# A nanobody on the helices and strands of prefoldin subunit 3

The surface this nanobody covers on prefoldin subunit 3 has three parts: a helix near the target's N-terminus, a helix later in the chain, and a patch of strands joined by a short loop. All the structures and binding outcomes here come from a structure prediction model, and none has been measured.

Target: STAKDITLKYTIIYNMKKYKIKQMLEILKYMQKKKETTNSMETRFLLADNLYCKASVPPTDKVCLWLGANVMLEYDIDKAQTLLEKNLSTATKNIDALKEDLDFLRDQFTTTEVNMARVYNWDVKRRNKDDSTKSKV

Starting nanobody: EVQLVESGGGVVQPGGSLRLSCVASRISIGFLVMAWYRQTPGNQRDWLATIVFDGTTKYADSVKGRFTVSRDNAKNTVYLQMNSLRPEDTALYYCRDEIFEYWGQGTLVTVSS

Structure prediction before any mutation:
């Protein structure tokens, strides 16, 4: 059960990351289009709790990626797309591997539940004069 | 499944050196951002160092100049060279993949007289 819970947790995390990567790729495609049309992008950024600043961003071919604690690096949009596409491929492979692990664990869990029921039923037959009711083994 | 396995921890006297290793399985570090963290009992994990797939490195102020992160893509391994070790460097050391958030199991470093 604990191994199944951990595997399910990582499956959820990877699906969220896959979704976020797809969103970033769509934004990068949009930015490339805006560069060709010279249109600015409107955005709002947080100044303080519940207070935002409205801003207009001129067309650009640069983005910054947050790569972990204290690491933010600037990339051309083309390079950012290549990196994110590679990460999307890796996320997809990891999700598939986790699905296989979940299927295996589900089969093992079902087998364990059946065996526990068999042990419990055997134990009840053995204790037909015993009034102990707290054993679950 | 993806695994990160740390090794190289041990007991060392103050001023000594250790080299930690983190071997990755079923994921290539050549396209990842790999980092080292450490944790003392009752505290959160503290970031120490990061190495990016392009070779860029970054360090926490507490270890800058004493620790060096490096990698060997052929061995799919990240290293942390720790020099001039102090008793306050005693901790459980973890490697982490910052892209997909995998953690290793940790390797213990004890710096004591």
């Amino acid at each position: 059960s604990t191994a199944k819970d951990i595997t399910l947790k990582y499956t959820i995390i990877y699906n969220m990351k896959k979704y976020k990567i797809k969103q970033m790729l769509e934004i990068l495609k949009y930015m490339q289009k805006k560069k060709e049309t010279t249109n600015s992008m409107e955005t709002r950024f947080l100044l303080a709790d519940n207070l935002y600043c409205k801003a207009s961003v001129p067309p650009t071919d640069k983005v910054c990626l947050w790569l972990g604690a204290n690491v933010m690096l600037e990339y051309d949009i083309d390079k950012a797309q290549t990196l994110l596409e590679k990460n999307l491929s890796t996320a997809t492979k990891n999700i598939d591997a986790l699905k296989e692990d979940l299927d295996f664990l589900r089969d093992q869990f079902t087998t364990t539940e059946v065996n526990m029921a068999r042990v419990y039923n055997w134990d009840v037959k053995r204790r037909n004069k015993d009034d102990s009711t707290k054993s679950k083994v | 499944e993806v695994q990160l396995v740390e090794s190289g921890g041990g007991v060392v006297q103050p001023g000594g050196s250790l080299r930690l290793s983190c071997v990755a399985s079923r994921i290539s570090i050549g396209f990842l951002v790999m980092a080292w963290y450490r944790q003392t009992p009752g505290n959160q994990r503290d970031w120490l160092a990061t190495i990016v797939f392009d070779g860029t490195t970054k360090y926490a102020d507490s270890v800058k100049g004493r620790f060096t992160v490096s990698r060997d893509n052929a061995k799919n391994t990240v290293y942390l060279q720790m020099n001039s070790l102090r008793p306050e460097d005693t901790a459980l050391y973890y490697c982490r993949d910052e892209i997909f958030e995998y953690w290793g199991q940790g390797t213990l470093v004890t710096v004591s007289s």

Numbering runs sequentially along each chain, without an antibody numbering scheme. Each mutant is built on and compared with the template, meaning the best design so far. The first template is the starting nanobody, which the model cannot place on the target with confidence.

## The three CDR loops

S28I, in CDR1, is likely detrimental to binding relative to the template. It trades a small hydroxyl side chain for a branched hydrocarbon, but neither version docks convincingly, so there are no contacts to explain the loss. Ser28 stays.

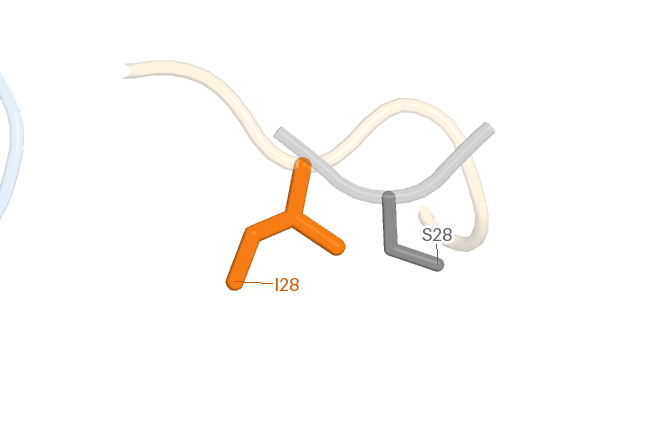
Close-up of S28I, with no target residue near enough to draw; in all close-ups the old side chain is gray, the new one orange and target residues blue. In every panel, a dashed line is a polar contact in that particular model; only those that persist from model to model count as bonds in the text.

For E101R, in CDR3, the predicted call is weakened binding. This reverses a charge, but with no reliable pose before or after, I can't tie the result to a particular repulsion. The template keeps Glu101.

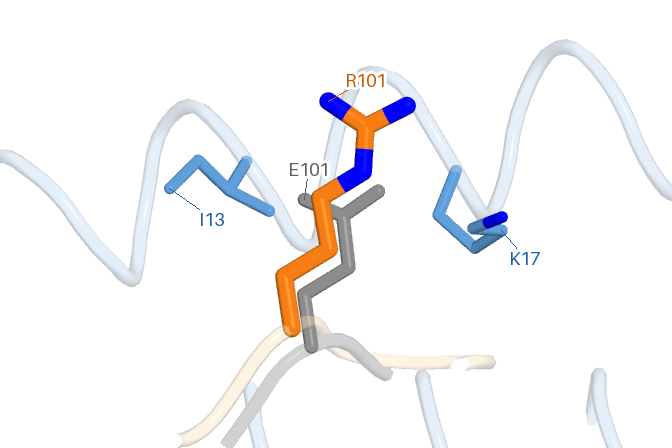
E101R, shown with target Ile13 and Lys17.

The computed outcome of V33I+T56K is a loss. The pair enlarges a hydrophobic side chain in CDR1 and adds a positive charge to CDR2. The binder's position remains uncertain and neither mutation can be blamed individually, so both are dropped.

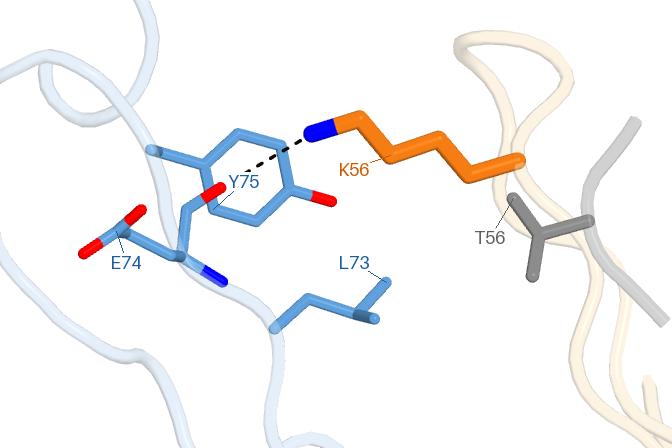
The T56K site, with target Leu73, Glu74 and Tyr75.

Introduce F100N and what you get is a predicted decline in binding. Replacing a CDR3 aromatic ring with a small amide removes hydrophobic surface. That could matter, although without a dependable pose it is only a guess. Phe100 is retained.

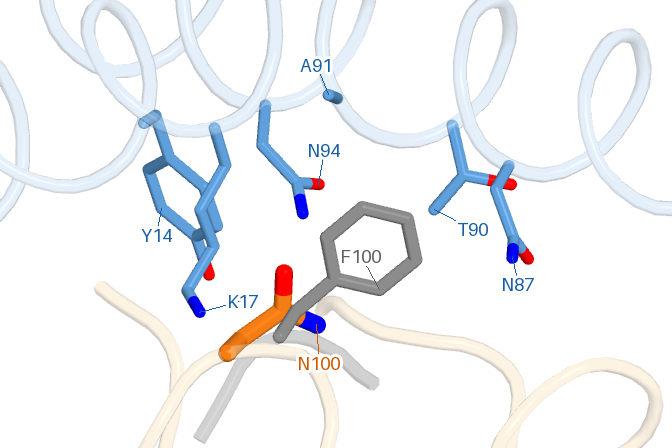
F100N, with target Tyr14, Lys17, Asn87, Thr90, Ala91 and Asn94.

Next is I99S, also in CDR3, and this mutant is expected to bind more strongly than the template. The model now settles on a pose, in which Ser99 only grazes target Lys17. So slight a contact hardly explains the gain; perhaps a smaller, polar side chain lets the rest of the loop seat itself. I99S goes into the template.

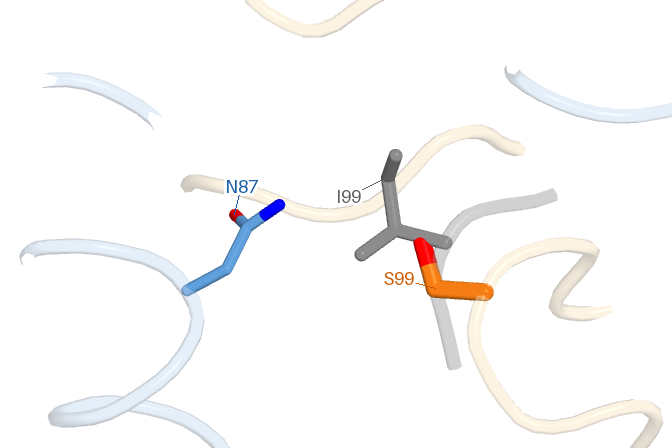
I99S, shown with target Asn87.

## The strand patch and the N-terminal helix

In this model, T50I+V52W appears to leave the binder far worse at binding. In the template, these CDR2 residues lie against the strands, Thr50 on target Val71 and Val52 on target Leu67 and Leu73. The mutant has no trustworthy pose. Both replacements add bulk, especially the tryptophan, so I suspect the patch lacks room despite being hydrophobic. The pair doesn't reveal which mutation is responsible, and neither is kept.

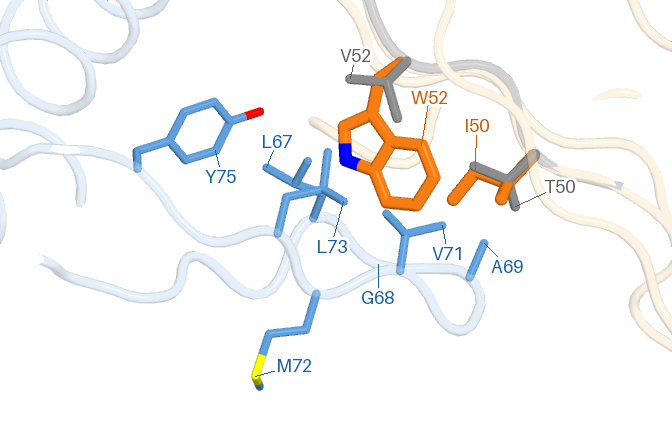
T50I+V52W laid onto the template's pose, with target Leu67, Gly68, Ala69, Val71, Met72, Leu73 and Tyr75.

D97F+F100L, in CDR3, is likely very detrimental to binding. The template's Asp97 hydrogen-bonds to target Tyr14, while its Phe100 rests against target Tyr14, Lys17 and Ala91. After the change, the model no longer docks the binder confidently. Phenylalanine cannot replace the carboxylate as a partner for the tyrosine hydroxyl, which is a plausible cause, but the leucine may contribute too. Both mutations are discarded.

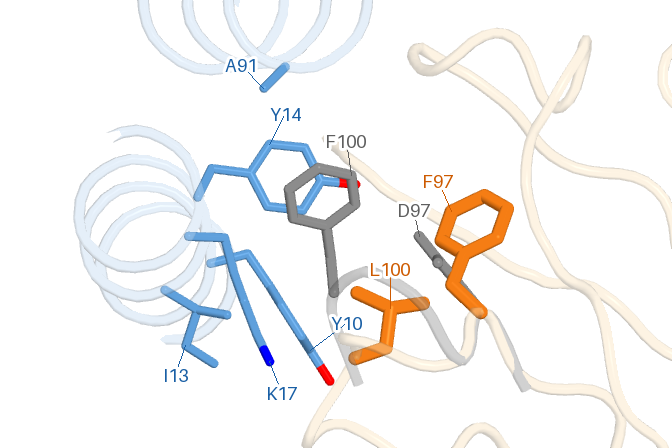
D97F+F100L laid onto the template's pose, with target Tyr10, Ile13, Tyr14, Lys17 and Ala91.

## CDR1 against the later helix

For F31G, the predicted call is improved binding. Phe31 leans on target Lys86, whereas Gly31 uses its backbone to hydrogen-bond with target Asn87 and Thr90. Elsewhere, binder Ser99 gains a hydrogen bond to Asn87, and binder Val52 loses contact with target Leu67. My reading is that removing the side chain lets the loop's main chain approach the polar groups of the helix. F31G joins I99S in the template.

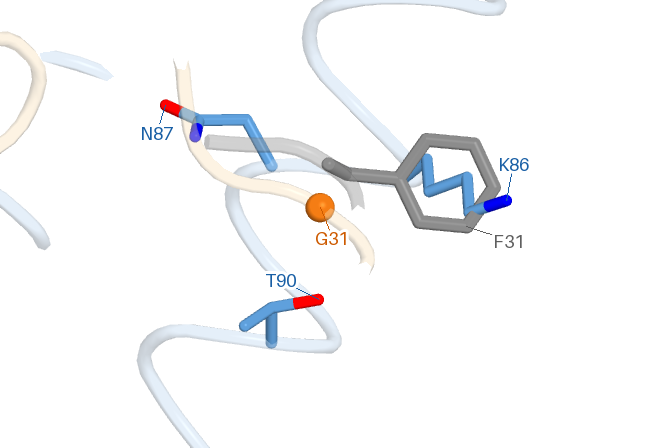
F31G, with target Lys86, Asn87 and Thr90.

The computed outcome of G31V is a large loss. The template's backbone hydrogen bonds from Gly31 to target Asn87 and Thr90 give way to a complex the model cannot resolve. Size alone is an unlikely explanation, since the larger phenylalanine allowed a pose. Valine branches at its beta carbon, right beside the backbone, and may restrict the loop or crowd the helix. Gly31 stays.

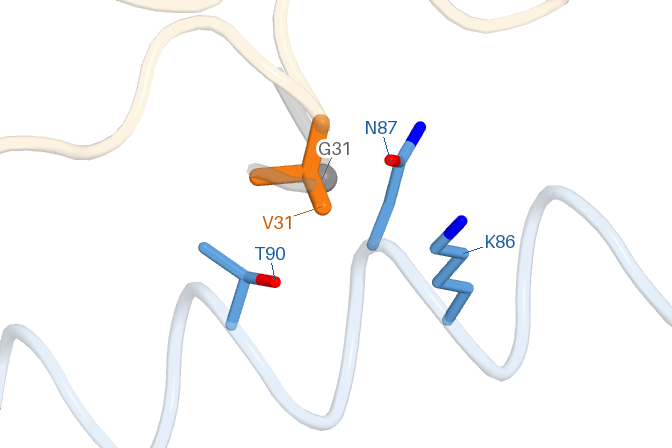
G31V, with target Lys86, Asn87 and Thr90.

Introduce G31I and you get a steep decline in predicted binding. Again the glycine's hydrogen bonds are no longer seen, and no reliable pose takes their place. Isoleucine is also beta-branched, which supports the idea that bulk next to the main chain suits this site poorly. The template is unchanged.

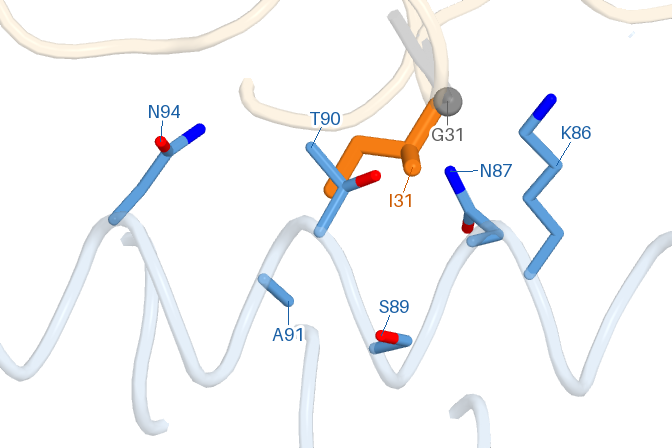
G31I laid onto the template's pose, with target Lys86, Asn87, Ser89, Thr90, Ala91 and Asn94.

The mutant G31V+D97E is expected to bind far more weakly than the template. It alters both the glycine that bonds to the later helix and the aspartate that bonds to target Tyr14, and the docking becomes uncertain. Because G31V causes a large loss by itself, we can't tell whether the longer glutamate would be tolerated. Neither mutation is carried forward.

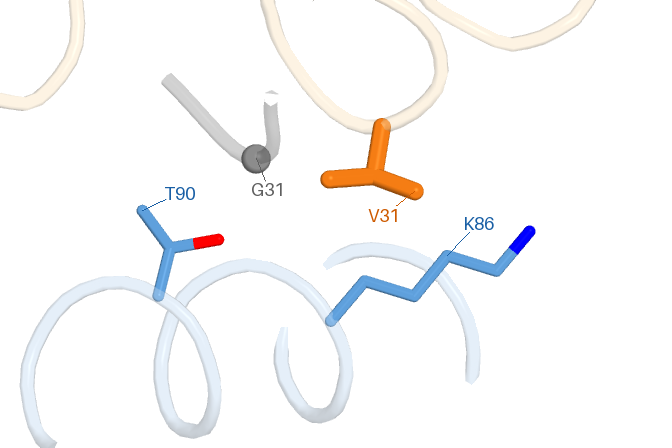
The G31V site in the double mutant, with target Lys86 and Thr90.

## CDR2 and CDR3 on the two helices

In this model, F53S+F100I appears to leave the binder better at binding. In CDR2, Phe53 packs against target Leu83 and Lys86. Ser53 still touches Lys86, adds a backbone hydrogen bond to it, and also hydrogen-bonds to target Asn87. In CDR3, Ile100 keeps the phenylalanine's contact with target Tyr14 but exchanges Lys17 and Ala91 for Tyr10 and Ile13, a run of aromatic and aliphatic side chains well suited to isoleucine.

The rest of the interface shifts too. Binder Ile27 picks up target Tyr10 and Leu98, and binder Leu32 picks up Tyr14. Meanwhile, binder Gly31 loses its bond to Asn87, and framework Trp47 leaves target Ala69 and Val71. The gain may come from fuller packing on the N-terminal helix, but it can't be assigned to either mutation alone. Both enter the template.

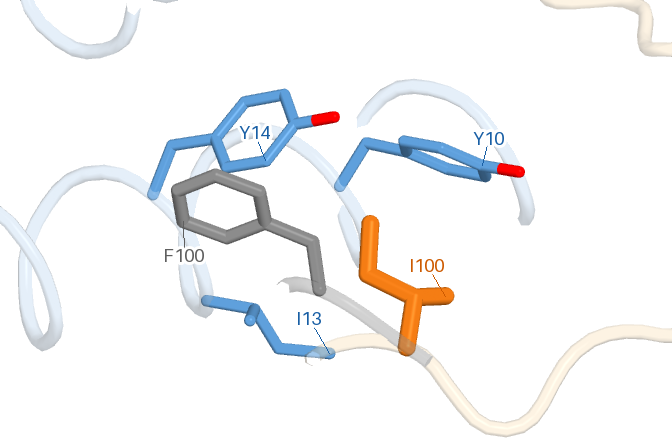
The F100I site with the old binder laid onto the new pose, showing target Tyr10, Ile13 and Tyr14.

## CDR1 and CDR2 along the later helix and the strands

S28I, now on a template with a defined pose, is likely detrimental to binding. Ile28 preserves the serine's backbone hydrogen bond to target Asn94 and adds packing against Thr90 and Lys93. However, three other binder residues lose contacts: Asp54 its hydrogen bond to target Tyr75, Glu101 its backbone bond to target Lys9, and Tyr102 its packing on target Ile6. The extra bulk may nudge the whole nanobody, costing more at a distance than it gains locally. Ser28 is kept.

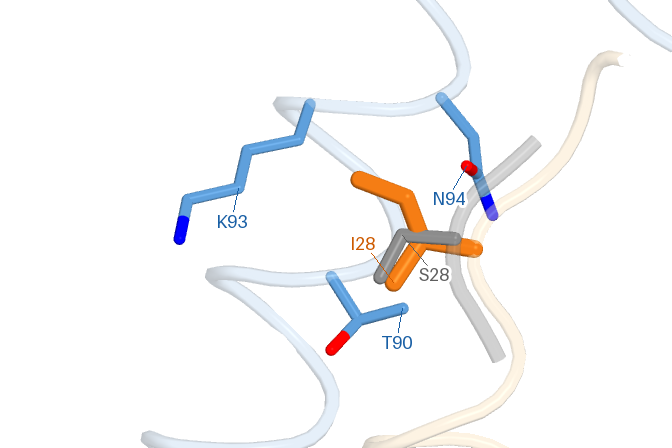
S28I, with target Thr90, Lys93 and Asn94.

For S53L, the predicted call is essentially unchanged binding. Leucine gives up the serine's hydrogen bonds to target Lys86 and Asn87 and instead packs against both, as well as Leu83. Binder Gly31 regains its bond to Asn87, and Trp47 returns to target Ala69 and Val71. Against that, binder Leu32 leaves target Tyr14, Val52 leaves target Leu83, and Asp54 loses its bond to target Tyr75. These trades seem to cancel, suggesting that the serine's hydrogen bonds are replaceable. With no gain, Ser53 stays.

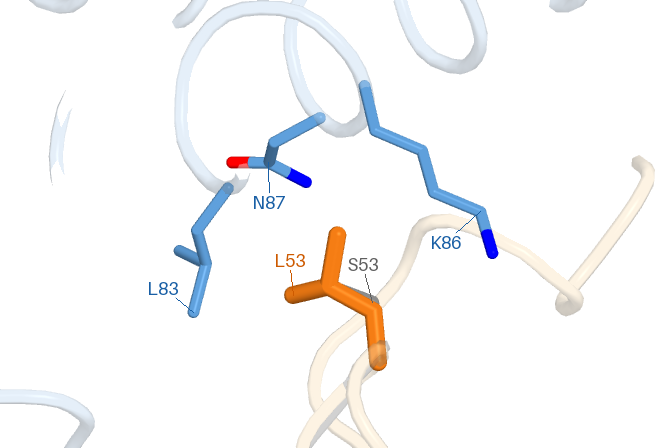
S53L, with target Leu83, Lys86 and Asn87.

The computed outcome of K58H, in CDR2, is a loss. Lysine and histidine both lie against target Val71 and Leu73, so the difference shows up elsewhere. Binder Trp47 gains Val71, but Thr56 loses Leu73 and Asp54 loses its hydrogen bond to target Tyr75. Lysine's flexible hydrocarbon stem may follow the strand surface better than a rigid ring does, leaving its neighbors in place. The template keeps Lys58.

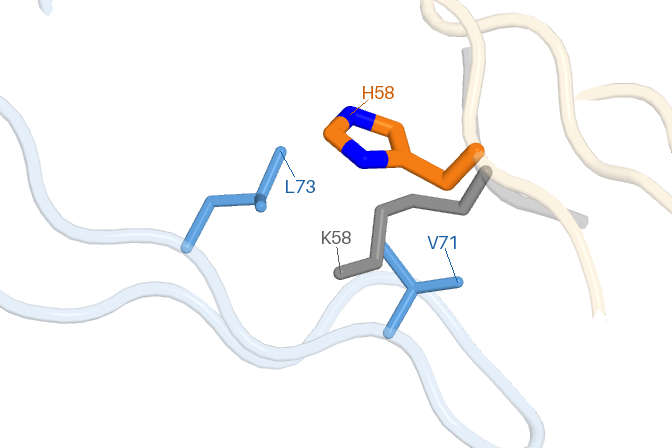
K58H, with target Val71 and Leu73.

Introduce I27L and you get no real shift in predicted binding. Both CDR1 side chains reach target Tyr10, Asn94 and Leu98, spanning the two helices, and leucine also touches Tyr14. The site seems to accept either isomer, and the added contact brings no clear benefit. Ile27 is retained.

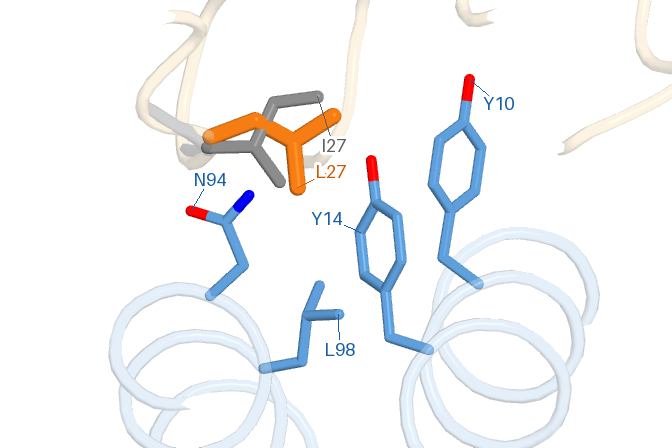
I27L, with target Tyr10, Tyr14, Asn94 and Leu98.

The CDR1 mutant G30M is expected to bind about as strongly as the template. Gly30 only brushes target Lys86 and Thr90, while methionine settles against Lys86. There appears to be room for a flexible side chain here, but little to gain from resting it on the lysine. G30M is not adopted.

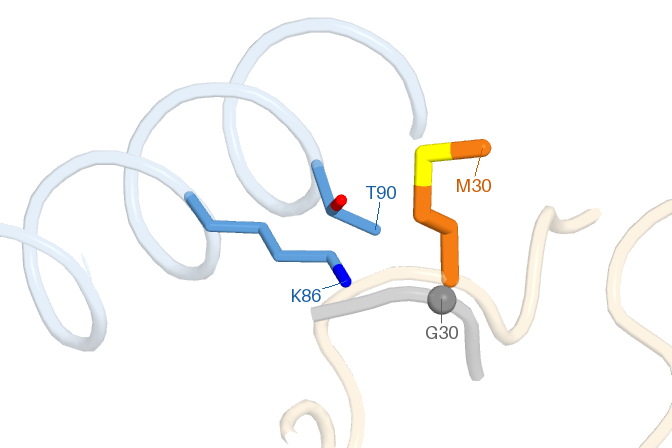
G30M, with target Lys86 and Thr90.

## The whole interface

The best design carries F31G+F53S+I99S+F100I. It is predicted to bind far better than the starting nanobody, although confidence in its modelled interface is only moderate.

Final nanobody: EVQLVESGGGVVQPGGSLRLSCVASRISIGGLVMAWYRQTPGNQRDWLATIVSDGTTKYADSVKGRFTVSRDNAKNTVYLQMNSLRPEDTALYYCRDESIEYWGQGTLVTVSS

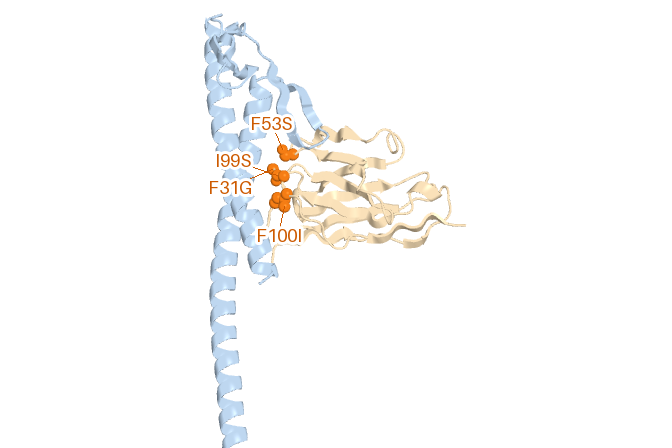
The final complex, with the target in pale blue, the binder in pale orange and side chains that differ from the start as orange spheres.

On the N-terminal helix, the predictions favor hydrophobic packing around target Tyr10, Ile13 and Tyr14. Binder Ile100 touches all three, supported by Leu32 on Tyr14, Tyr102 on Ile6 and Tyr10, and isoleucine or leucine at position 27. Asp97 supplies a hydrogen bond to Tyr14 and seems worth keeping, though it is never changed alone. Serine is preferred to isoleucine at binder position 99, beside target Lys17.

On the later helix, they favor close backbone contact, with binder Gly31 bonding to target Thr90 and Ser28 to Asn94. Binder Arg26 adds a salt bridge to target Asp101, which no mutant tests. Position 53 does equally well with serine or leucine, and position 30 with glycine or methionine.

On the strands, they favor modest or flexible side chains over target Leu67, Val71 and Leu73, supplied by binder Thr50, Val52, Thr56 and Lys58. The hydrogen bond from binder Asp54 to target Tyr75 accompanies these, though one mutant sheds it at no net predicted cost.

Above all, the predictions argue against beta-branched residues at binder position 31, enlarging positions 50 and 52 together, and the D97F+F100L pair. They also disfavor isoleucine at 28 and histidine at 58, where local contacts survive but others across the interface are lost.